The starting design is an 81-residue minibinder that lays its second and third helices against guanine deaminase from Bacillus subtilis, covering a surface of helices, strands and loops.

Target sequence: MNHETFLKRAVTLACEGVNAGIGGPFGAVIVKDGAIIAEGQNNVTTSNDPTAHAEVTAIRKACKVLGAYQLDDCILYTSCEPCPMCLGAIYWARPKAVFYAAEHTDAAEAGFDDSFIYKEIDKPAEERTIPFYQVTLTEHLSPFQAWRNFANKKEY

Starting binder: SEEERKEAKKELKEQAEELVEKLREAGLSESDESFKNLKEDVEVFKEYVDEIDNIKYAKAWLENLAETAELIIKHYKKENQ

The predicted pose of the binder on its target:
């Protein structure tokens, strides 16, 4: 497996996306069995979707190709170290490895600083810049009861 | 069958080569950075496709290349209006 070849493709995607005005300078590819089965570019501004990062886009496309909700035996190559949102998406997708080129500090210098998210996670939920409030509901466990009782559930 | 998969891979390689020709037909110079990048990406695809057992994955890879070629052409035409 030539990791450098696939990582270079992710970098080229990032450059092409910027040059075409699609979005921020980020690209990702997902490889299974030596094939690039999905590619992603940043489409945040062109899709009006704040979650349309290169990694999330590639994950969604790969799942469609595979007909699956996880990326068994896939490798993710991304042009830059994933932000906290993409890190979470990657952990739910469960690829076997992730390779990246640029670091989060390189992205920060280019105007894409995600360090504030890590600081916000450490705060009490109500004290965050976007405050989170829990409201007590009698029904709060009902969805989990429904899940437990569902006979044909697909666990993930 | 193995014979059908071998023929399918041959066809995929031909389709990949056609993407490079589409750039020439659109007017891009072979010295254009995007042209050189797509040409290199097509050569990588052709090198790897014979080792890909699942033809569905090889087709997905070719579809990604086709999307890239379309984007390059669209951007080129926009700049040369």
């Amino acid at each position: 497996m030539n990791h450098e070849t696939f990582l270079k493709r992710a970098v080229t995607l990032a450059c092409e996306g910027v040059n075409a005005g699609i979005g921020g300078p980020f690209g990702a590819v997902i490889v299974k069995d030596g094939a690039i089965i999905a590619e992603g570019q940043n489409n945040v501004t062109t899709s009006n979707d704040p979650t349309a990062h290169a990694e999330v886009t590639a994950i969604r496309k790969a799942c469609k190709v595979l007909g699956a909700y996880q990326l068994d035996d896939c490798i993710l190559y991304t042009s830059c170290e994933p932000c906290p949102m993409c890190l979470g998406a990657i952990y739910w997708a469960r690829p076997k490895a992730v390779f990246y080129a640029a670091e989060h500090t390189d992205a920060a210098e280019a105007g894409f600083d995600d360090s504030f998210i890590y600081k916000e996670i450490d705060k009490p939920a109500e004290e965050r810049t976007i405050p989170f409030y829990q409201v007590t509901l009698t029904e709060h466990l009902s969805p989990f009861q429904a899940w437990r009782n569902f006979a044909n559930k697909k666990e993930y | 069958s193995e014979e059908e998969r071998k023929e399918a891979k041959k066809e995929l390689k031909e389709q990949a080569e056609e993407l490079v020709e589409k750039l020439r037909e659109a007017g891009l110079s072979e010295s254009d950075e995007s042209f050189k990048n797509l040409k290199e990406d097509v050569e990588v695809f052709k090198e790897y496709v014979d080792e890909i057992d699942n033809i569905k994955y090889a087709k997905a890879w070719l579809e990604n290349l086709a999307e890239t070629a379309e984007l390059i052409i669209k951007h080129y035409k926009k700049e040369n209006q």

The binder's helix 2 runs along the target helix bearing T5, F6, R9 and T12. Its helix 3 reaches from the target's V65 and L66, across the strand from A35 to E39, to the target's N19, A20 and I22. Every structure and effect described here is a computer prediction, not a measurement.

What does Y57→W do to this design? The tyrosine, in helix 3, rests against the target's K32, D33, I37 and L66. The mutation is predicted to diminish binding, so the starting design remains the current lead. Tryptophan keeps those neighbours, reaches the target's V65 and hydrogen-bonds to its D33. Added contacts do not explain a loss, though the larger ring may fit less comfortably.

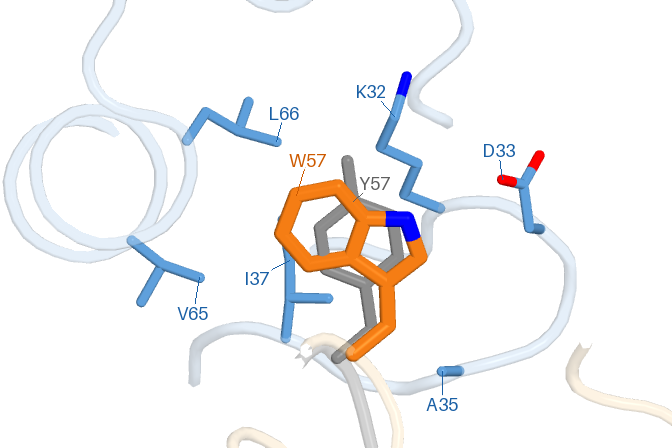
Y57→W beside the target's K32, D33, I37, V65 and L66, with the old side chain gray, the new one orange and target residues blue. Here and below, any dashes link polar atoms that lie close in one sampled model; the discussion ignores those that don't recur across predictions.

How does N64→H fare? This helix 3 asparagine hydrogen-bonds to the target backbone at I36 and lies against A38 and E39 of the same strand. The result is a predicted loss, and asparagine stays. Histidine bonds to the target backbone at E39 instead, while the salt bridge from binder E67 to target K61 disappears. A ring may be too bulky so close to the strand.

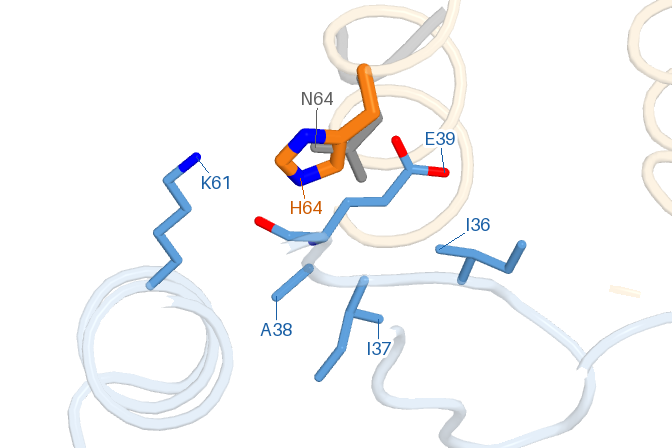
N64→H with target residues I36 to E39 and K61.

What happens with D41→Q + W61→Y + E67→D? In helix 2, D41 forms a salt bridge with target R9. In helix 3, E67 pairs with target K61, and W61 covers the target's F6, A35 and I36, making a backbone hydrogen bond to the last. By the model, this variant is far less likely to bind, and it is dropped. It cannot be placed reliably on the target. A smaller ring and disturbed charge pairs could both contribute, but the trial cannot separate them.

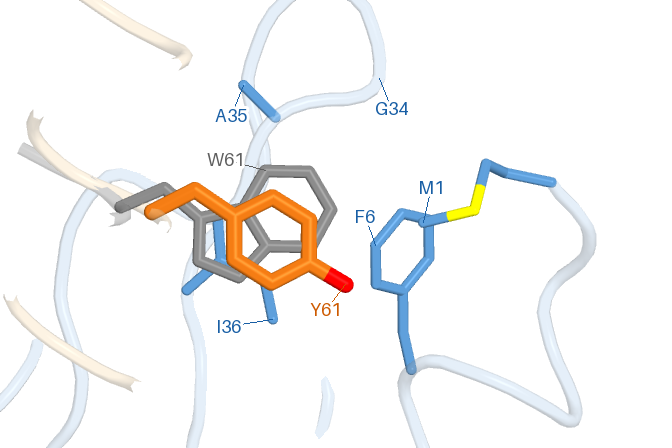
W61→Y with the target's M1, F6, G34, A35 and I36.

And Y57→V + W61→V + H75→L, all in helix 3? Y57 and W61 lie over the target's I37 and F6 respectively, while H75 touches target A20 and bonds to the target backbone at N19. The combination is predicted to be strongly deleterious and is discarded. No dependable binding arrangement emerges. Valines probably cannot cover the surface that the aromatic rings did, although no single mutation can take the blame.

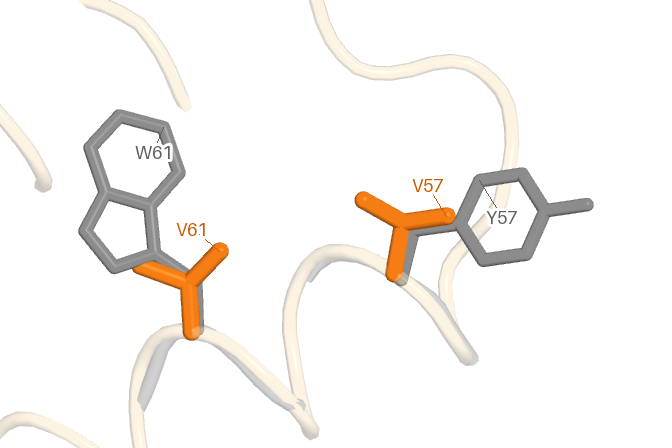
Y57→V + W61→V, with the earlier binder superimposed on the new one.

What follows from K56→A? This lysine, early in helix 3, hydrogen-bonds to the backbone of target V65. The predicted loss is large, so lysine is retained. The binder's position becomes uncertain. Alanine cannot make that side-chain bond, but so modest a contact does not by itself explain the size of the effect.

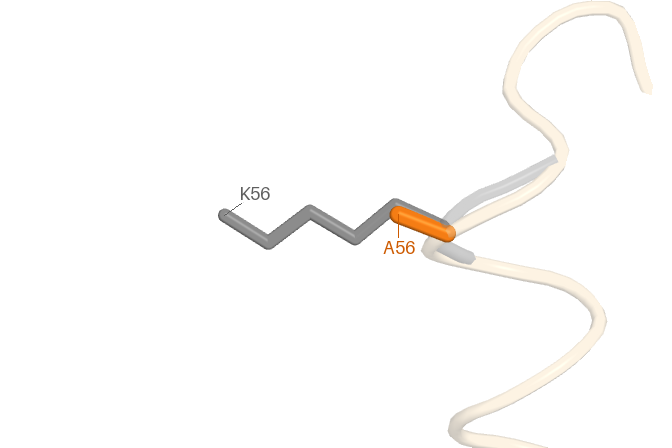
K56→A, with the earlier binder overlaid on the new one.

How does the model respond to N37→D, where the helix 2 asparagine leans on target T12? It predicts diminished binding, and the current lead stands. Aspartate still touches T12, but binder D41 no longer nestles against target R9, and binder H75 slips off target A20. Since the side chain has nearly the same shape, the likely cause is its new negative charge in the neighbourhood of the target's E16.

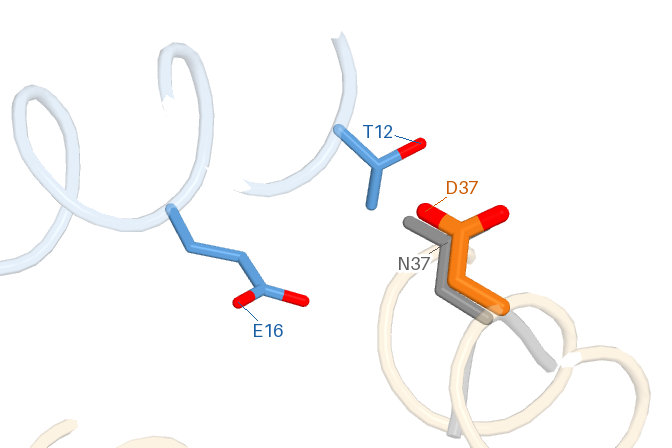
N37→D near the target's T12 and E16.

What about N64→T, replacing the asparagine that bonds to target I36 and contacts target A38 and E39? This is predicted to be neutral and is not carried forward. Threonine touches only E39, and the salt bridge between binder E67 and target K61 is lost. Histidine lost that bridge too, which suggests that its bulk mattered more than the missing charge pair.

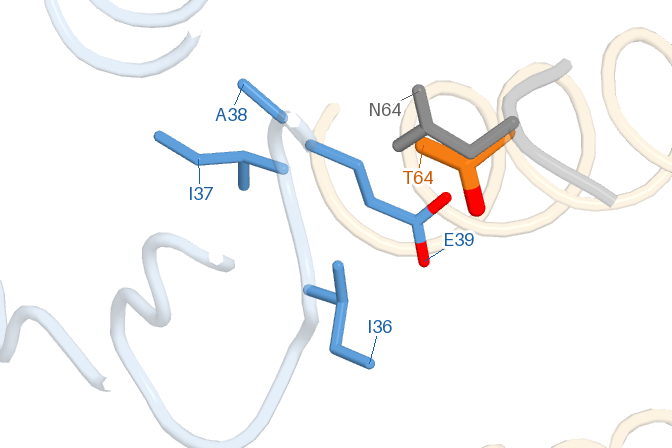
N64→T alongside the target strand from I36 to E39.

What comes of S34→D, at a helix 2 serine with no consistent target contact? It brings a slight predicted gain, and this variant becomes the current lead. The aspartate has no regular partner either, though binder Y48 now meets target T5. The effect may be indirect, as the contacts offer no clear explanation.

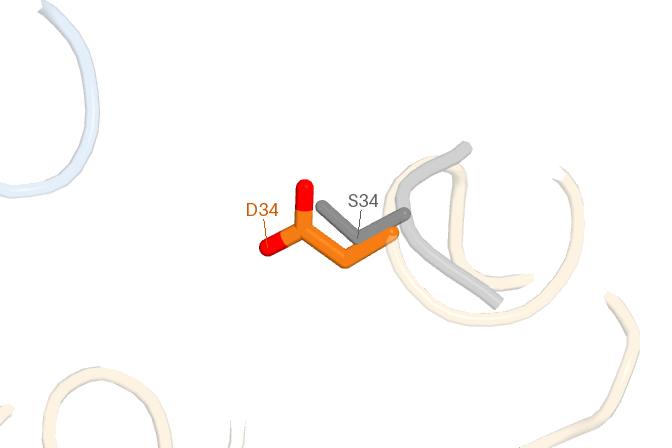
S34→D on helix 2 of the binder.

How does I52→G turn out? The isoleucine sits in the loop between helices 2 and 3, against target A35. The mutation is predicted to diminish binding sharply and is set aside. The model finds no trustworthy placement for the binder. Glycine removes a hydrophobic side chain and frees the backbone, so it may both erase the contact and loosen the link between the helices.

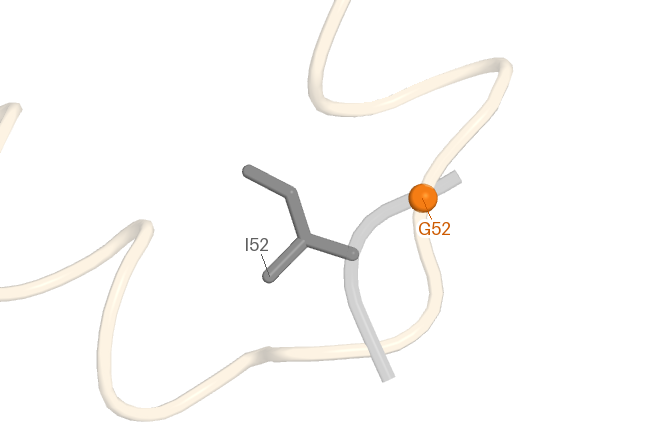
I52→G, with the earlier binder superimposed on the new one.

And if that same loop contact with target A35 is changed by I52→A? This is a predicted loss, though a smaller one, and isoleucine stays. Alanine makes no lasting contact, and binder V44 trades the target's T5 for its M1. The order of isoleucine, alanine and glycine suggests that this position benefits from enough hydrophobic bulk to reach the strand.

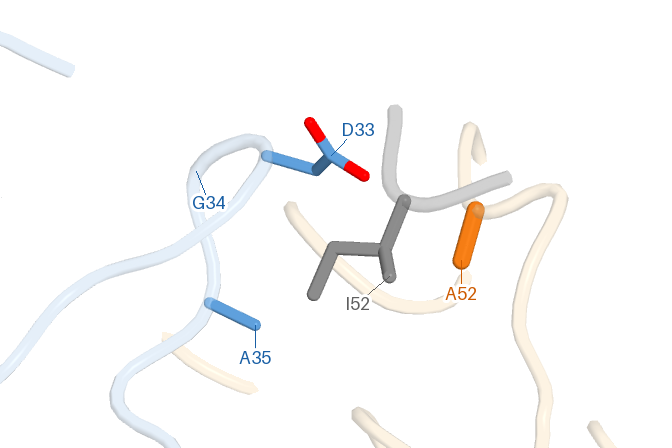
I52→A near the target's D33, G34 and A35.

What does Y57→D do where tyrosine lies among the target's K32, D33, I37 and L66? By the model, the design is much less likely to bind, and the mutation is rejected. Aspartate forms a salt bridge with target K32 and still touches I37, but it leaves L66 and sits close to the negatively charged D33. Repulsion and lost hydrophobic coverage probably outweigh the new charge pair.

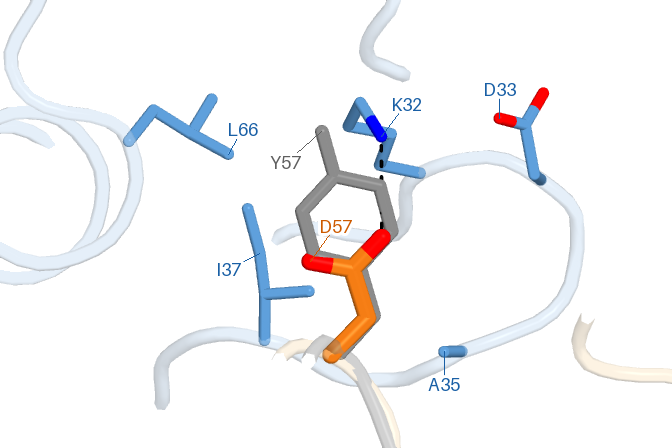
Y57→D among the target's K32, D33, I37 and L66.

How does A60→V compare with the helix 3 alanine, which touches target I37 and V65? Valine is predicted to be deleterious and is not kept. It touches the same residues, but binder W61 loses its backbone bond to target I36, and several helix 2 contacts rearrange. The branched side chain may act as a wedge where alanine lets the helix lie close.

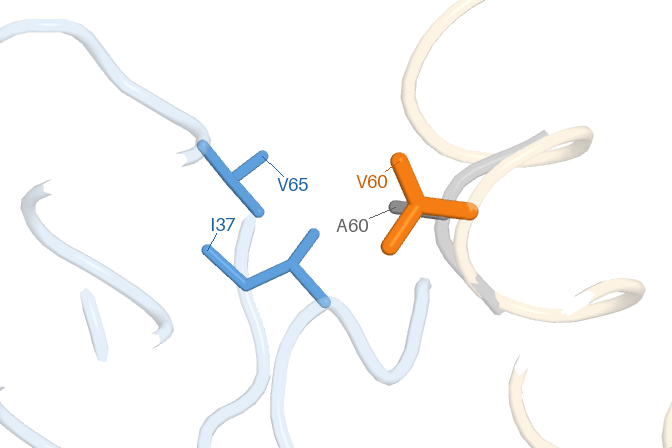
A60→V facing the target's I37 and V65.

What is the effect of D41→A? This helix 2 aspartate lies against target R9 and forms a salt bridge with it, with the target's acidic E16 also nearby. The mutation is predicted to boost binding and joins S34→D in the current lead. Alanine still contacts R9, while binder N64 shifts its bond from the target backbone at I36 to E39 and adds one to target K61. Relief of repulsion from E16 plausibly outweighs the lost salt bridge, a reminder to judge a charge by all its neighbours.

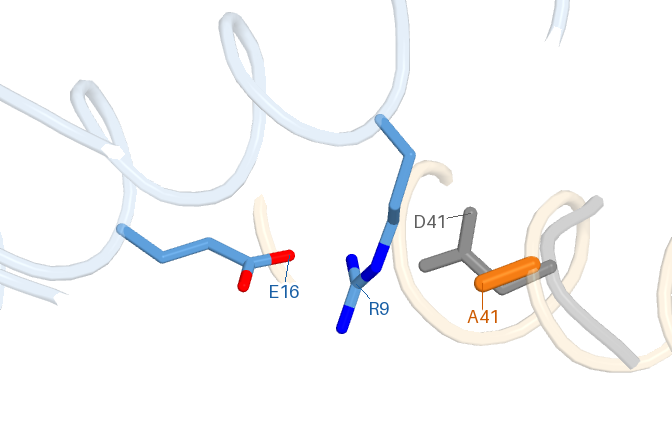
D41→A beside the target's R9 and E16.

What happens with E4→A, at a helix 1 glutamate that has no regular partner on the target? Predicted binding is essentially unchanged, and so the current lead is kept. Alanine makes no contact either. Elsewhere, binder E40 gains a salt bridge with target K8 while binder H75 lets go of target N19, shifts that may roughly cancel.

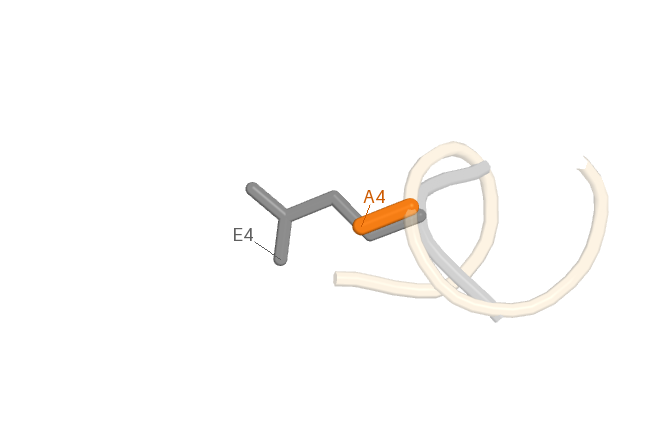
E4→A on helix 1 of the binder.

How does L38→F + Y48→Q + T68→S fare? In helix 2, L38 only grazes target E16 and Y48 rests on target F6, while T68 in helix 3 hydrogen-bonds to target R9. The set is predicted to be slightly beneficial, and all three mutations enter the current lead. F38 has no persistent target contact, Q48 touches target M1 and bonds to the target backbone at G34, and S68 bonds to both R9 and E16. Binder E40 also pairs with target K8, and binder I72 meets target E16. The added polar contacts may help, but no one mutation can be credited.

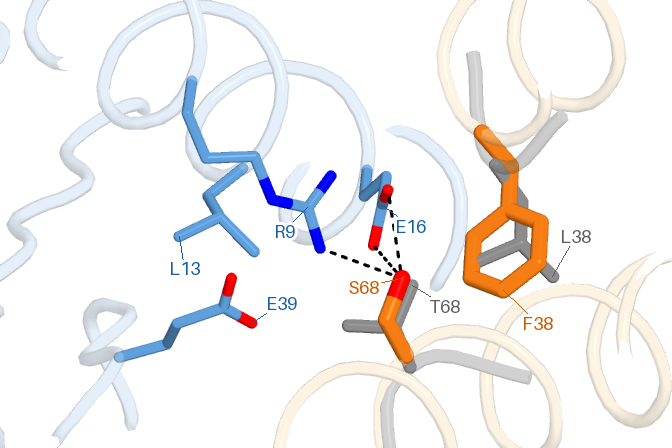
T68→S + L38→F with the target's R9, L13, E16 and E39.

What does K56→I do, given that the lysine now both touches target V65 and bonds to its backbone? It is predicted to be neutral, and lysine remains. Isoleucine holds no stable contact with the target, so the hydrogen bond appears dispensable in this design. Alanine's earlier result may reflect its small size or the different design in which it was tried.

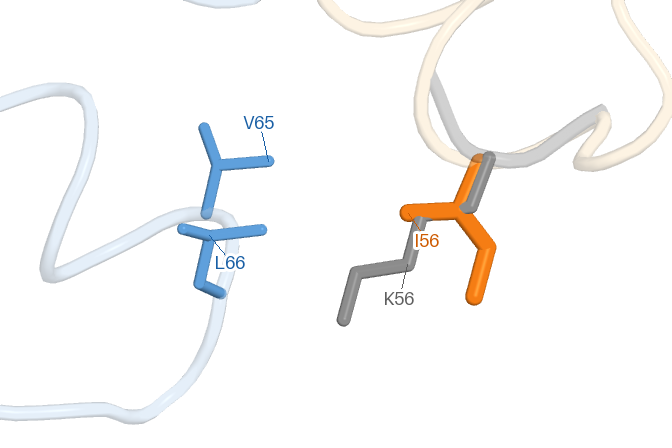
K56→I near the target's V65 and L66.

How does Y57→D play out in the updated current lead, where tyrosine still contacts the target's K32, D33, I37 and L66? It causes a large predicted loss and is discarded. This time the binder has no reliable position at all. The intervening mutations apparently cannot compensate for replacing an aromatic ring with a short acid beside target D33.

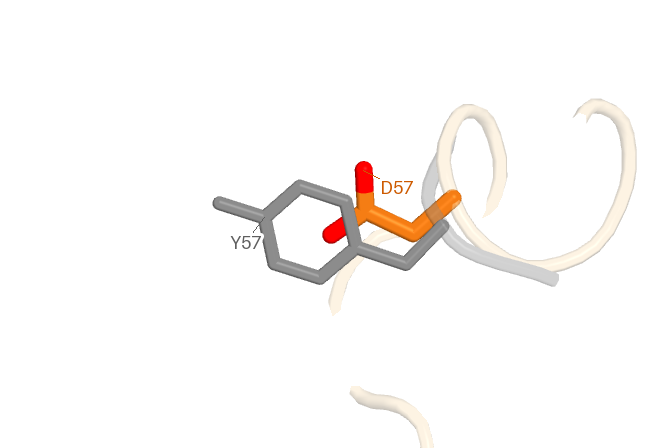
Y57→D, with the earlier binder overlaid on the new one.

And what of K56→W, in place of the lysine that contacts target V65? By the model, the design is about as likely to bind as before, and the mutation is not adopted. Tryptophan finds no consistent partner, though binder D34 now touches target E16. Together with isoleucine, it suggests that this position tolerates varied larger side chains without needing a particular contact.

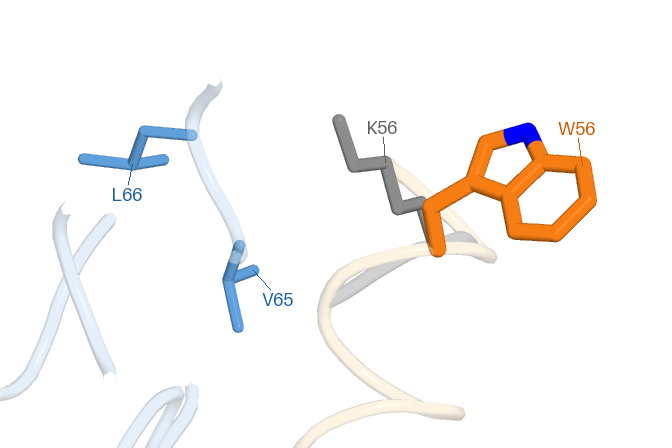
K56→W near the target's V65 and L66.

The best design overall carries S34→D + L38→F + D41→A + Y48→Q + T68→S. By the model, it is far more likely to bind than the starting design, and its interface is predicted with confidence.

Final binder: SEEERKEAKKELKEQAEELVEKLREAGLSESDEDFKNFKEAVEVFKEQVDEIDNIKYAKAWLENLAESAELIIKHYKKENQ

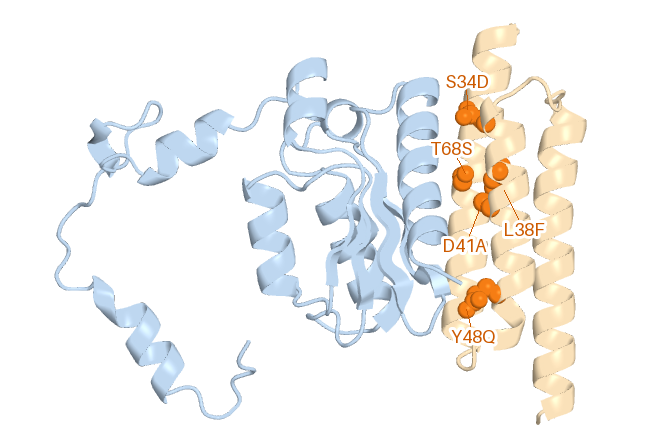
The whole final complex, with the target pale blue, the binder pale orange and side chains that differ from the start shown as orange spheres.

Against this target, the predictions favor a hydrophobic centre built from the binder's loop and helix 3. It consists of isoleucine at 52 on target A35, tyrosine at 57 over target I37 and L66, and a small alanine at 60 against target I37 and V65. Tryptophan at 61 extends it to target F6, although that residue was only ever changed alongside others. Next to this centre, binder position 64 suits a compact polar side chain, asparagine or threonine, beside the target strand.

Around the target's R9 and E16, the predictions favor small, uncharged binder residues: alanine at 41 and, with less direct support, a hydrogen-bonding serine at 68. The modelled interface is completed by salt bridges from binder E40 and E67 to target K8 and K61, and by binder L71 and H75 near target A20. Aspartate at binder position 34 gives a slight predicted benefit, and position 56 accepts lysine, isoleucine or tryptophan.

The binder changes that the predictions disfavor are acidic side chains at 37, 41 or 57, near the target's E16 or D33; extra bulk such as tryptophan at 57, valine at 60 or histidine at 64; and trimming 52 to alanine or glycine, or 56 to alanine.